# Designing a minibinder for integration host factor subunit alpha

The target is integration host factor subunit alpha from Nitrospirota.

Target sequence: MRKMDLANEVFEKTGISKKEASDIVEIILNTLKDTLHAGETVKIAGFGNFVVRSKKLRKGRNPKTGEEIDIAPRRVITFRPSQVFKSYVNQAAVSGTQEGSSQSQSPAV

Starting binder sequence: PSPIQRVKLIIKILKLLIKYVKKGYFDADIEFDEDGNVKKLKAKPLKKKKKLSKKEIEEIVEMIEFMIKMFKVLLEELEEEEN

Predicted structure:
């Protein structure tokens, strides 16, 4: 998948010019790269966050033998939907006219 | 975790999210190991499942699919930077 293919989809879905679509895709990709290289949380406006959490070493027990065992630390990623996205999903079925008479824009780019 | 590993995991999460949106489940906690396999999944049905039409579900899925395409392009660019 190339950047040009993404820009064409933005053009087809929003009706903005192909140049504007290309500029938006470039800005988004560069912003994501900078965020990833800085080690920061990746945030997608209007959608949600991908959060990295570390689980610490803990001691557990084998319930059959009673032996103490170590549970190794590990990393996990949790997706947390934004309030905006949750509200959109929950409200779209009731009324299609909230803030987005959405003829012009998809979720923030 | 490296940027590449983070993006690969984001793509896996988005693909799994499509499945839950199609079933009417949205609010989910998904736990992945370092290899990107699903370790734990808790999904909650939407309280008003009956109110989402098939068209509304398709629109949400299309948005998520576009995000997957975007992260795949980003992954290719990150992989090129490491070479």

All structures and effects on binding described here come from computation, and none has been measured.

## The binder's strands and chain ends

Q: What does F26Q, in the binder's first strand, do to the starting design?

A: Predicted binding is essentially unchanged. The binder cannot be placed reliably on the target with either the aromatic ring or the polar amide, so there are no contacts to compare. The starting sequence remains the working design.

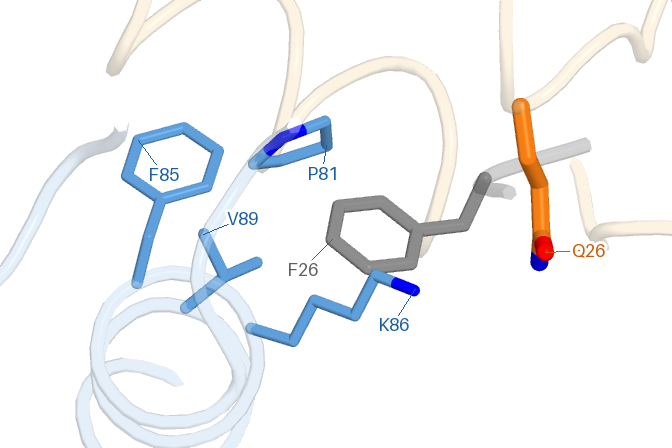
F26Q, with the old side chain in gray, the new one in orange, and target Pro81, Phe85, Lys86 and Val89 in blue. These views use one predicted model apiece and draw its polar contacts as dashes; the text goes by what most predictions agree on, which may be fewer bonds.

Q: What about P1M at the binder's N-terminus, together with D29N in the first strand?

A: This candidate is predicted to bind better, and it becomes the working design. A defined complex now emerges, in which binder Met1 rests against target Arg75 and Ile77 while Asn29 grazes target Thr78. A flexible methionine may reach surface that proline cannot, and removing an acidic charge may also matter, but neither mutation is tested alone.

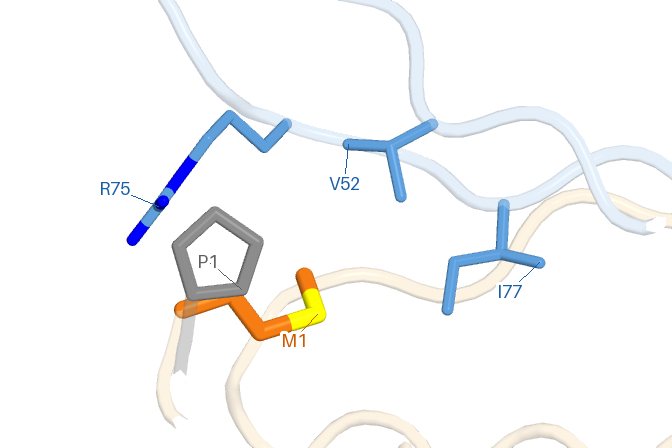
P1M beside target Val52, Arg75 and Ile77.

Q: How do K50W, in a loop, and L78Y, in the second helix, fare together?

A: Predicted binding is greatly reduced, and the complex is no longer well defined. Binder Lys50 has no consistent partner beforehand, whereas Leu78 lies at the fringe of target Lys33, Leu36 and His37. Tyrosine may be too bulky there, although the tryptophan could also be responsible. Neither is kept.

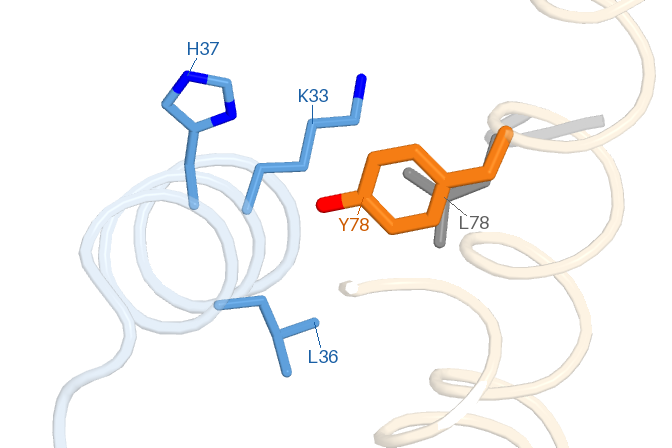
L78Y near target Lys33, Leu36 and His37.

Q: What follows from K39L alone, in the second strand?

A: Predicted binding is improved, and the mutation is carried forward. Binder Lys39 makes no lasting contact, while leucine brushes target Arg74 and Val76. Removing a positive charge near an arginine plausibly helps. The benefit may also be indirect, since binder Met1, Lys50 and Leu52 gain packing against target Val76, Ala93 and Ala92, respectively.

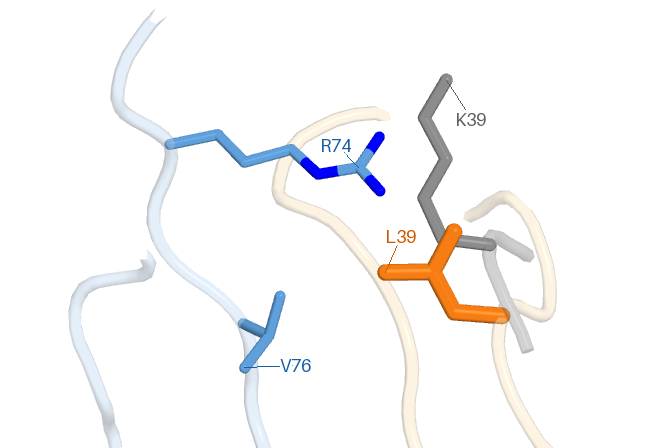
K39L with target Arg74 and Val76.

## The second helix and the loop before it

Q: What is the effect of E59G and M67I, both in the second helix?

A: Predicted binding stays about level, so the working design stands. Glycine gives up binder Glu59's faint contact with target Tyr88. Binder Met67 lies against target Ile44 and Phe47, but the shorter, branched isoleucine reaches only Phe47. Elsewhere, binder Asp27 gains a salt bridge to target Lys86 and binder Lys50 leaves target Ala93, so gains and losses may cancel.

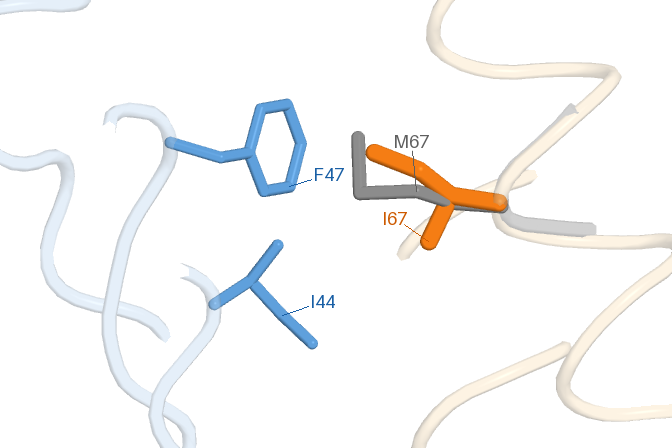
M67I beside target Ile44 and Phe47.

Q: And F66Y with F71L, along the same helix?

A: The candidate is predicted to bind far worse and is set aside, with no dependable placement on the target. In the working design, binder Phe66 meets target Leu6, Glu9 and Val10, and Phe71 meets target Val42 and Ile44. Burying a hydroxyl at the first site could be costly, as could leaving a gap at the second.

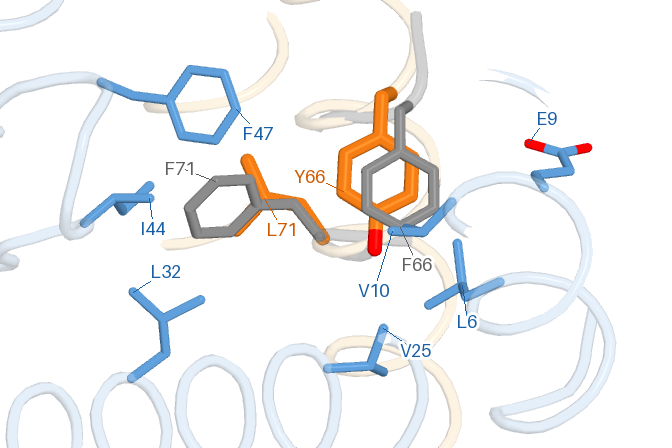
F66Y and F71L among target Leu6, Glu9, Val10, Val25, Leu32, Ile44 and Phe47.

Q: Does K51H, in the loop before that helix, make a difference?

A: Predicted binding is much the same. Neither lysine nor histidine holds a contact with the target in this setting, which fits the lack of effect. The working design stays as it is.

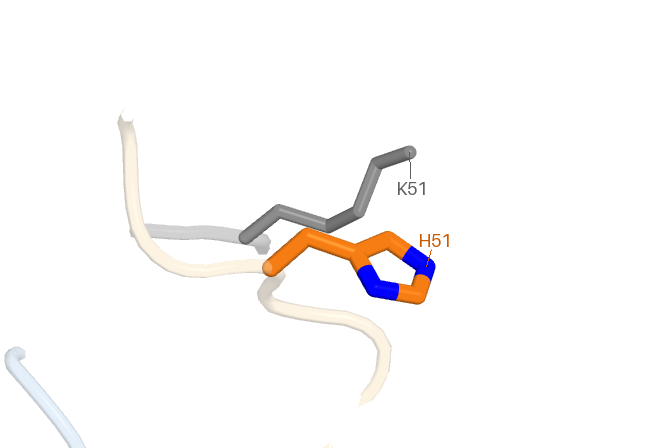
K51H, with no target residue near enough to be drawn.

Q: What happens with L39I in the second strand and L74P in the second helix?

A: Predicted binding is sharply reduced, and both are dropped. Binder Leu74 normally sits against Leu32, Lys33 and Leu36 on a target helix, while Leu39 only skims the target. After the mutations, no clear binding arrangement remains. Proline lacks the backbone NH that a helix uses for hydrogen bonding, making it the likelier cause, though L39I is not ruled out.

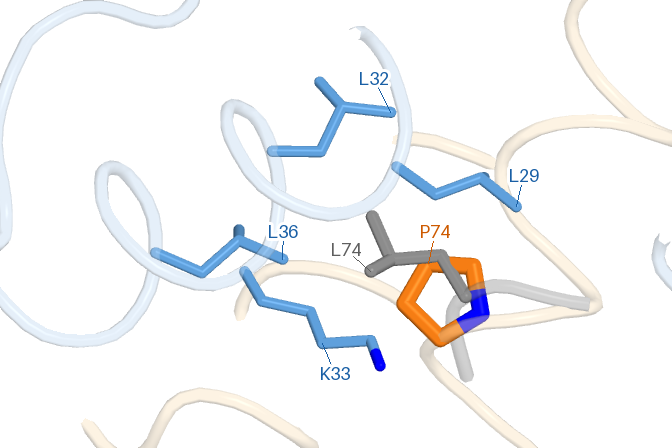
L74P facing target Leu29, Leu32, Lys33 and Leu36.

## The first helix and the paired strands

Q: How does the design respond to R6I in the first helix and F26Y in the first strand?

A: Predicted binding is roughly unchanged, and neither is adopted. Isoleucine preserves binder Arg6's packing against target Leu36 and Val52 but loses its hydrogen bond to the backbone of target Glu40. Tyr26, like phenylalanine, contacts target Val89, and the salt bridge from binder Asp27 to target Lys86 appears again. The arginine's nonpolar stem may do much of its work.

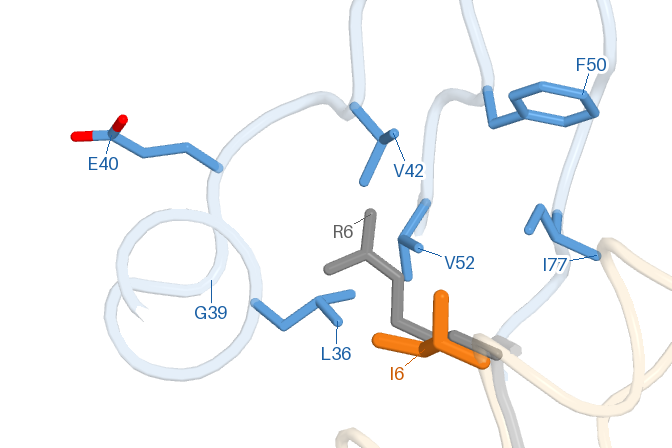
R6I near target Leu36, Glu40, Val42 and Val52.

Q: What does I30V, which removes one carbon in the first strand, do?

A: It leaves predicted binding about where it was and is not kept. Either side chain only lightly meets target Ile77, Thr78 and Phe79, so the extra carbon probably contributes little. Binder Met1 loses target Val76 and binder Lys50 loses target Ala93, with no evident cost.

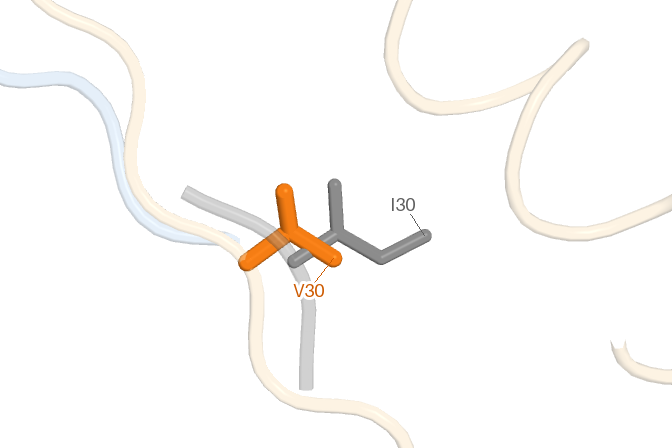
I30V, with no target residue within drawing range.

Q: What comes of two tyrosines, E31Y in the first strand and L74Y in the second helix?

A: The pair is predicted to bind much worse and is discarded, as the binder's position becomes uncertain. Tyrosine cannot reproduce binder Glu31's salt bridge with target Lys55. It may also crowd target Leu32, Lys33 and Leu36, where binder Leu74 fits. Either change could explain the loss.

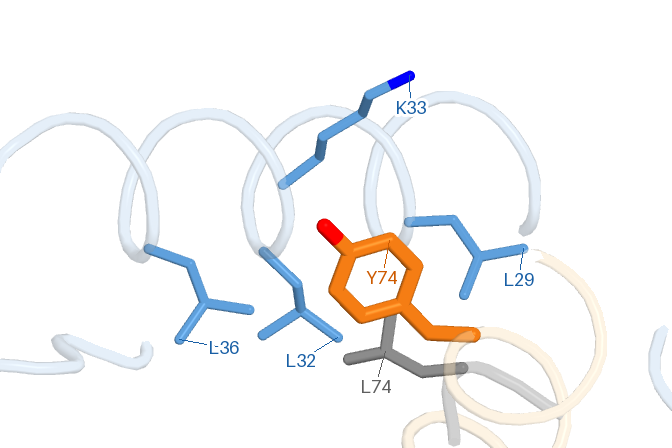
L74Y with target Leu29, Leu32, Lys33 and Leu36.

Q: How does F32L, in the first strand, fare on its own?

A: Predicted binding is greatly improved, giving a new working design. Both residues form a backbone hydrogen bond with target Ile77, pairing binder strand with target strand, but leucine also packs against that isoleucine. Its smaller, branched side chain seems to fit where the flat ring does not. Meanwhile binder Asp27 gains packing with target Lys86, and binder Met1 loses target Val76.

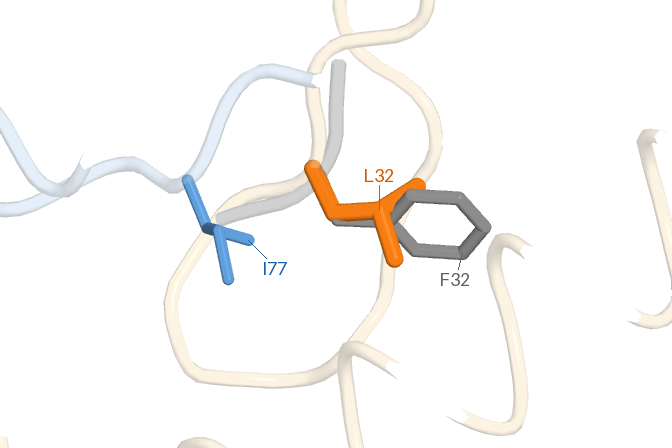
F32L beside target Ile77.

## The helical faces and their edges

Q: What about M1I at the binder's N-terminus with K69A in the second helix?

A: Predicted binding is reduced, so both are left behind. Binder Met1 spans target Val52 and Arg75, whereas isoleucine keeps only Arg75. Ala69 still touches the target's own Met1 but cannot make Lys69's salt bridge to target Glu9. Each mutation removes an interaction, and their shares of the loss are unknown.

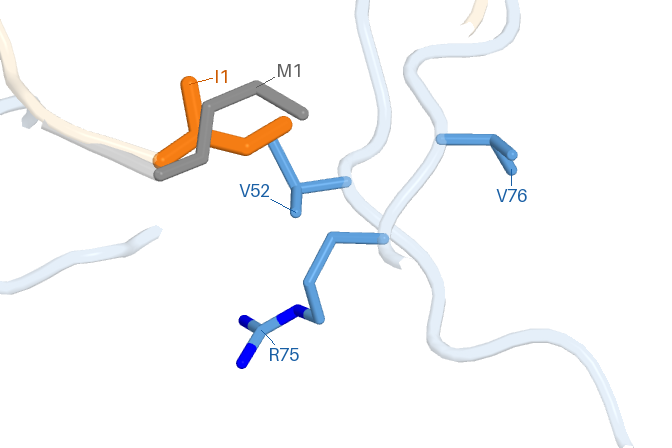
M1I near target Val52, Arg75 and Val76.

Q: What if I10F adds a ring to the first helix while F66L takes one from the second?

A: This candidate is predicted to bind worse and is not retained. Binder Phe10 keeps isoleucine's contacts with target Val42, Phe50 and Ile77 and adds Leu36. Binder Leu66 holds target Leu6 and Glu9 but trades Val10 for Lys13. Among other shifts, binder Met70 loses target Ile28, and Phe71 exchanges target Leu32 for Phe50. The added contacts may come at the expense of the overall hydrophobic fit.

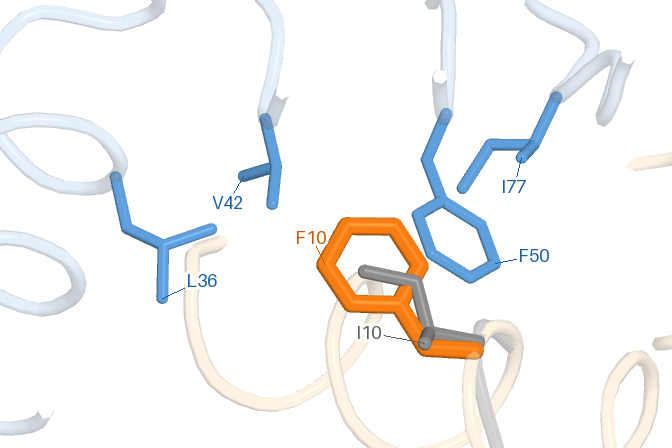
I10F among target Leu36, Val42, Phe50 and Ile77.

Q: How do L9V in the first helix and D33N, just after the first strand, perform?

A: Predicted binding is reduced, and the working design stands. Binder Val9 still meets target Ile77, and Asn33 adds a faint contact with target Arg74 to those with Arg75 and Val76. Binder Met1 also shifts from target Val52 to Val76 and Ile77. These contacts do not clearly explain the result, though losing a negative charge beside two arginines may contribute.

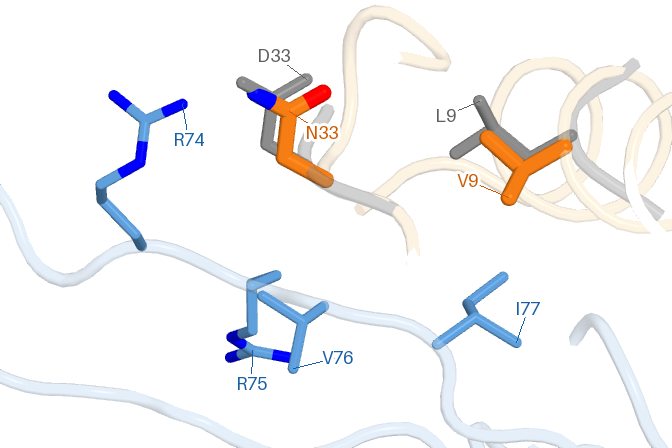
D33N and L9V along target Arg74, Arg75, Val76 and Ile77.

Q: What is the result of I64Y and L74F in the second helix?

A: Predicted binding is much reduced, and neither is kept. Both rings retain the old contacts, with binder Tyr64 adding target Phe85 and Phe74 adding target Leu29. Despite further gains elsewhere, binder Val7, Leu17 and Asp27 lose target Leu36, Phe47 and Lys86, respectively. The extra bulk may wedge the first helix away from the target.

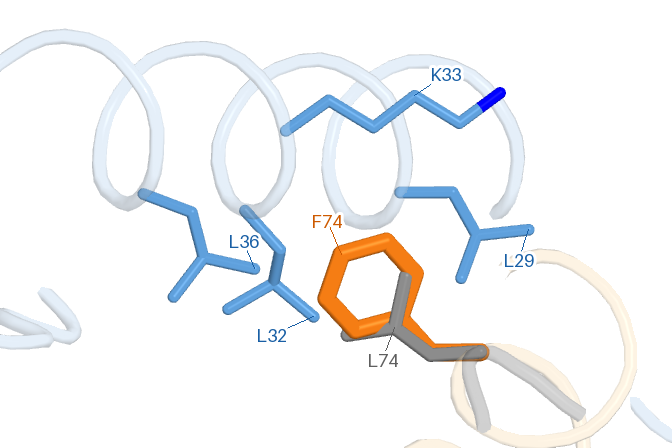
L74F beside target Leu29, Leu32, Lys33 and Leu36.

## The sheet and its neighboring loop

Q: What happens when A28I, in the first strand, accompanies K51H?

A: The candidate is predicted to bind better, and both mutations enter the working design. Binder Ile28, like alanine, only grazes target Phe79 and Pro81, while His51 now forms a backbone-to-backbone hydrogen bond with target Val94. Isoleucine favors strands and may steady the sheet. K51H alone made no clear difference, but that was before F32L, so the gain cannot be assigned to A28I with certainty.

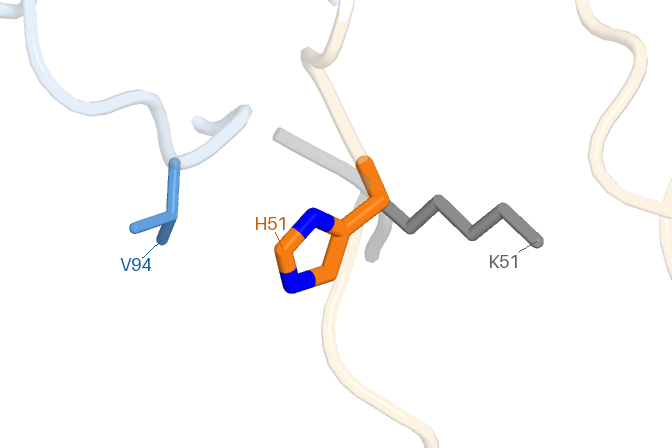
K51H with target Val94.

Q: And L32V in the first strand, with L46Y in the loop after the second?

A: Predicted binding is reduced, and both are declined. Binder Val32 keeps the backbone hydrogen bond with target Ile77 but loses leucine's packing there. Tyr46 gives up Leu46's contact with target Val89. Valine may be too short and tyrosine poorly shaped, although the two effects cannot be separated.

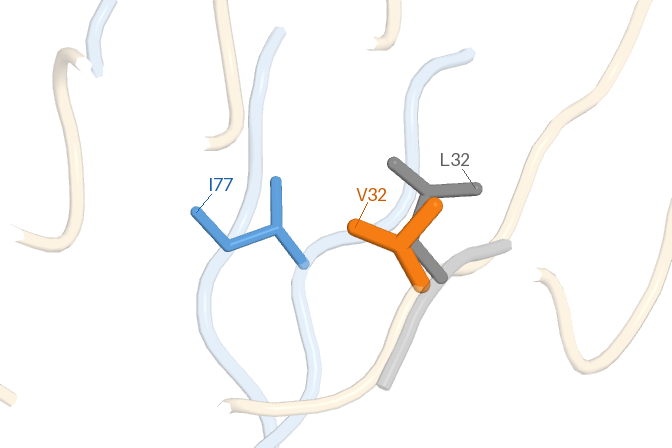
L32V next to target Ile77.

## The whole interface

The best design carries P1M, D29N, K39L, F32L, A28I and K51H. It is predicted to bind far better than the start, with a confidently modelled interface.

Final binder sequence: MSPIQRVKLIIKILKLLIKYVKKGYFDINIELDEDGNVLKLKAKPLKKKKHLSKKEIEEIVEMIEFMIKMFKVLLEELEEEEN

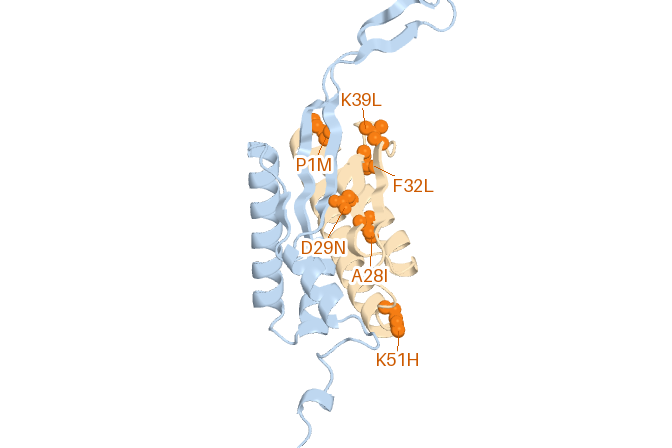
The final complex, with the target in pale blue, the binder in pale orange and side chains that differ from the start as orange spheres.

The predictions favor a binder that pairs a strand with the target and covers the adjacent hydrophobic surface with two helices. Binder Ile30 and Leu32 make backbone hydrogen bonds with target Phe79 and Ile77. Position 32 gives the clearest preference, for leucine, which adds packing that neither phenylalanine nor valine supplies.

On the helices, the favored side chains are nonpolar and closely sized. Binder Ile10, Ile13, Leu14 and Leu17 cover the area around target Phe47, Phe50 and Phe79. Binder Ile64, Phe66, Phe71 and Leu74 extend that cover toward the target's helices. At the rim, the models favor complementary charges, with binder Glu31, Asp33 and Lys69 facing target Lys55, Arg74 and Glu9. They also favor leucine over lysine at binder position 39 and, less certainly, a long, flexible methionine at position 1.

The predictions argue against proline or aromatic rings at binder position 74, extra bulk at 10, 64 or 78, replacing Phe66 or Phe71, and removing those rim charges. These cautions all rest on paired mutations, so each is less certain than the preferences for leucine at 32 and 39.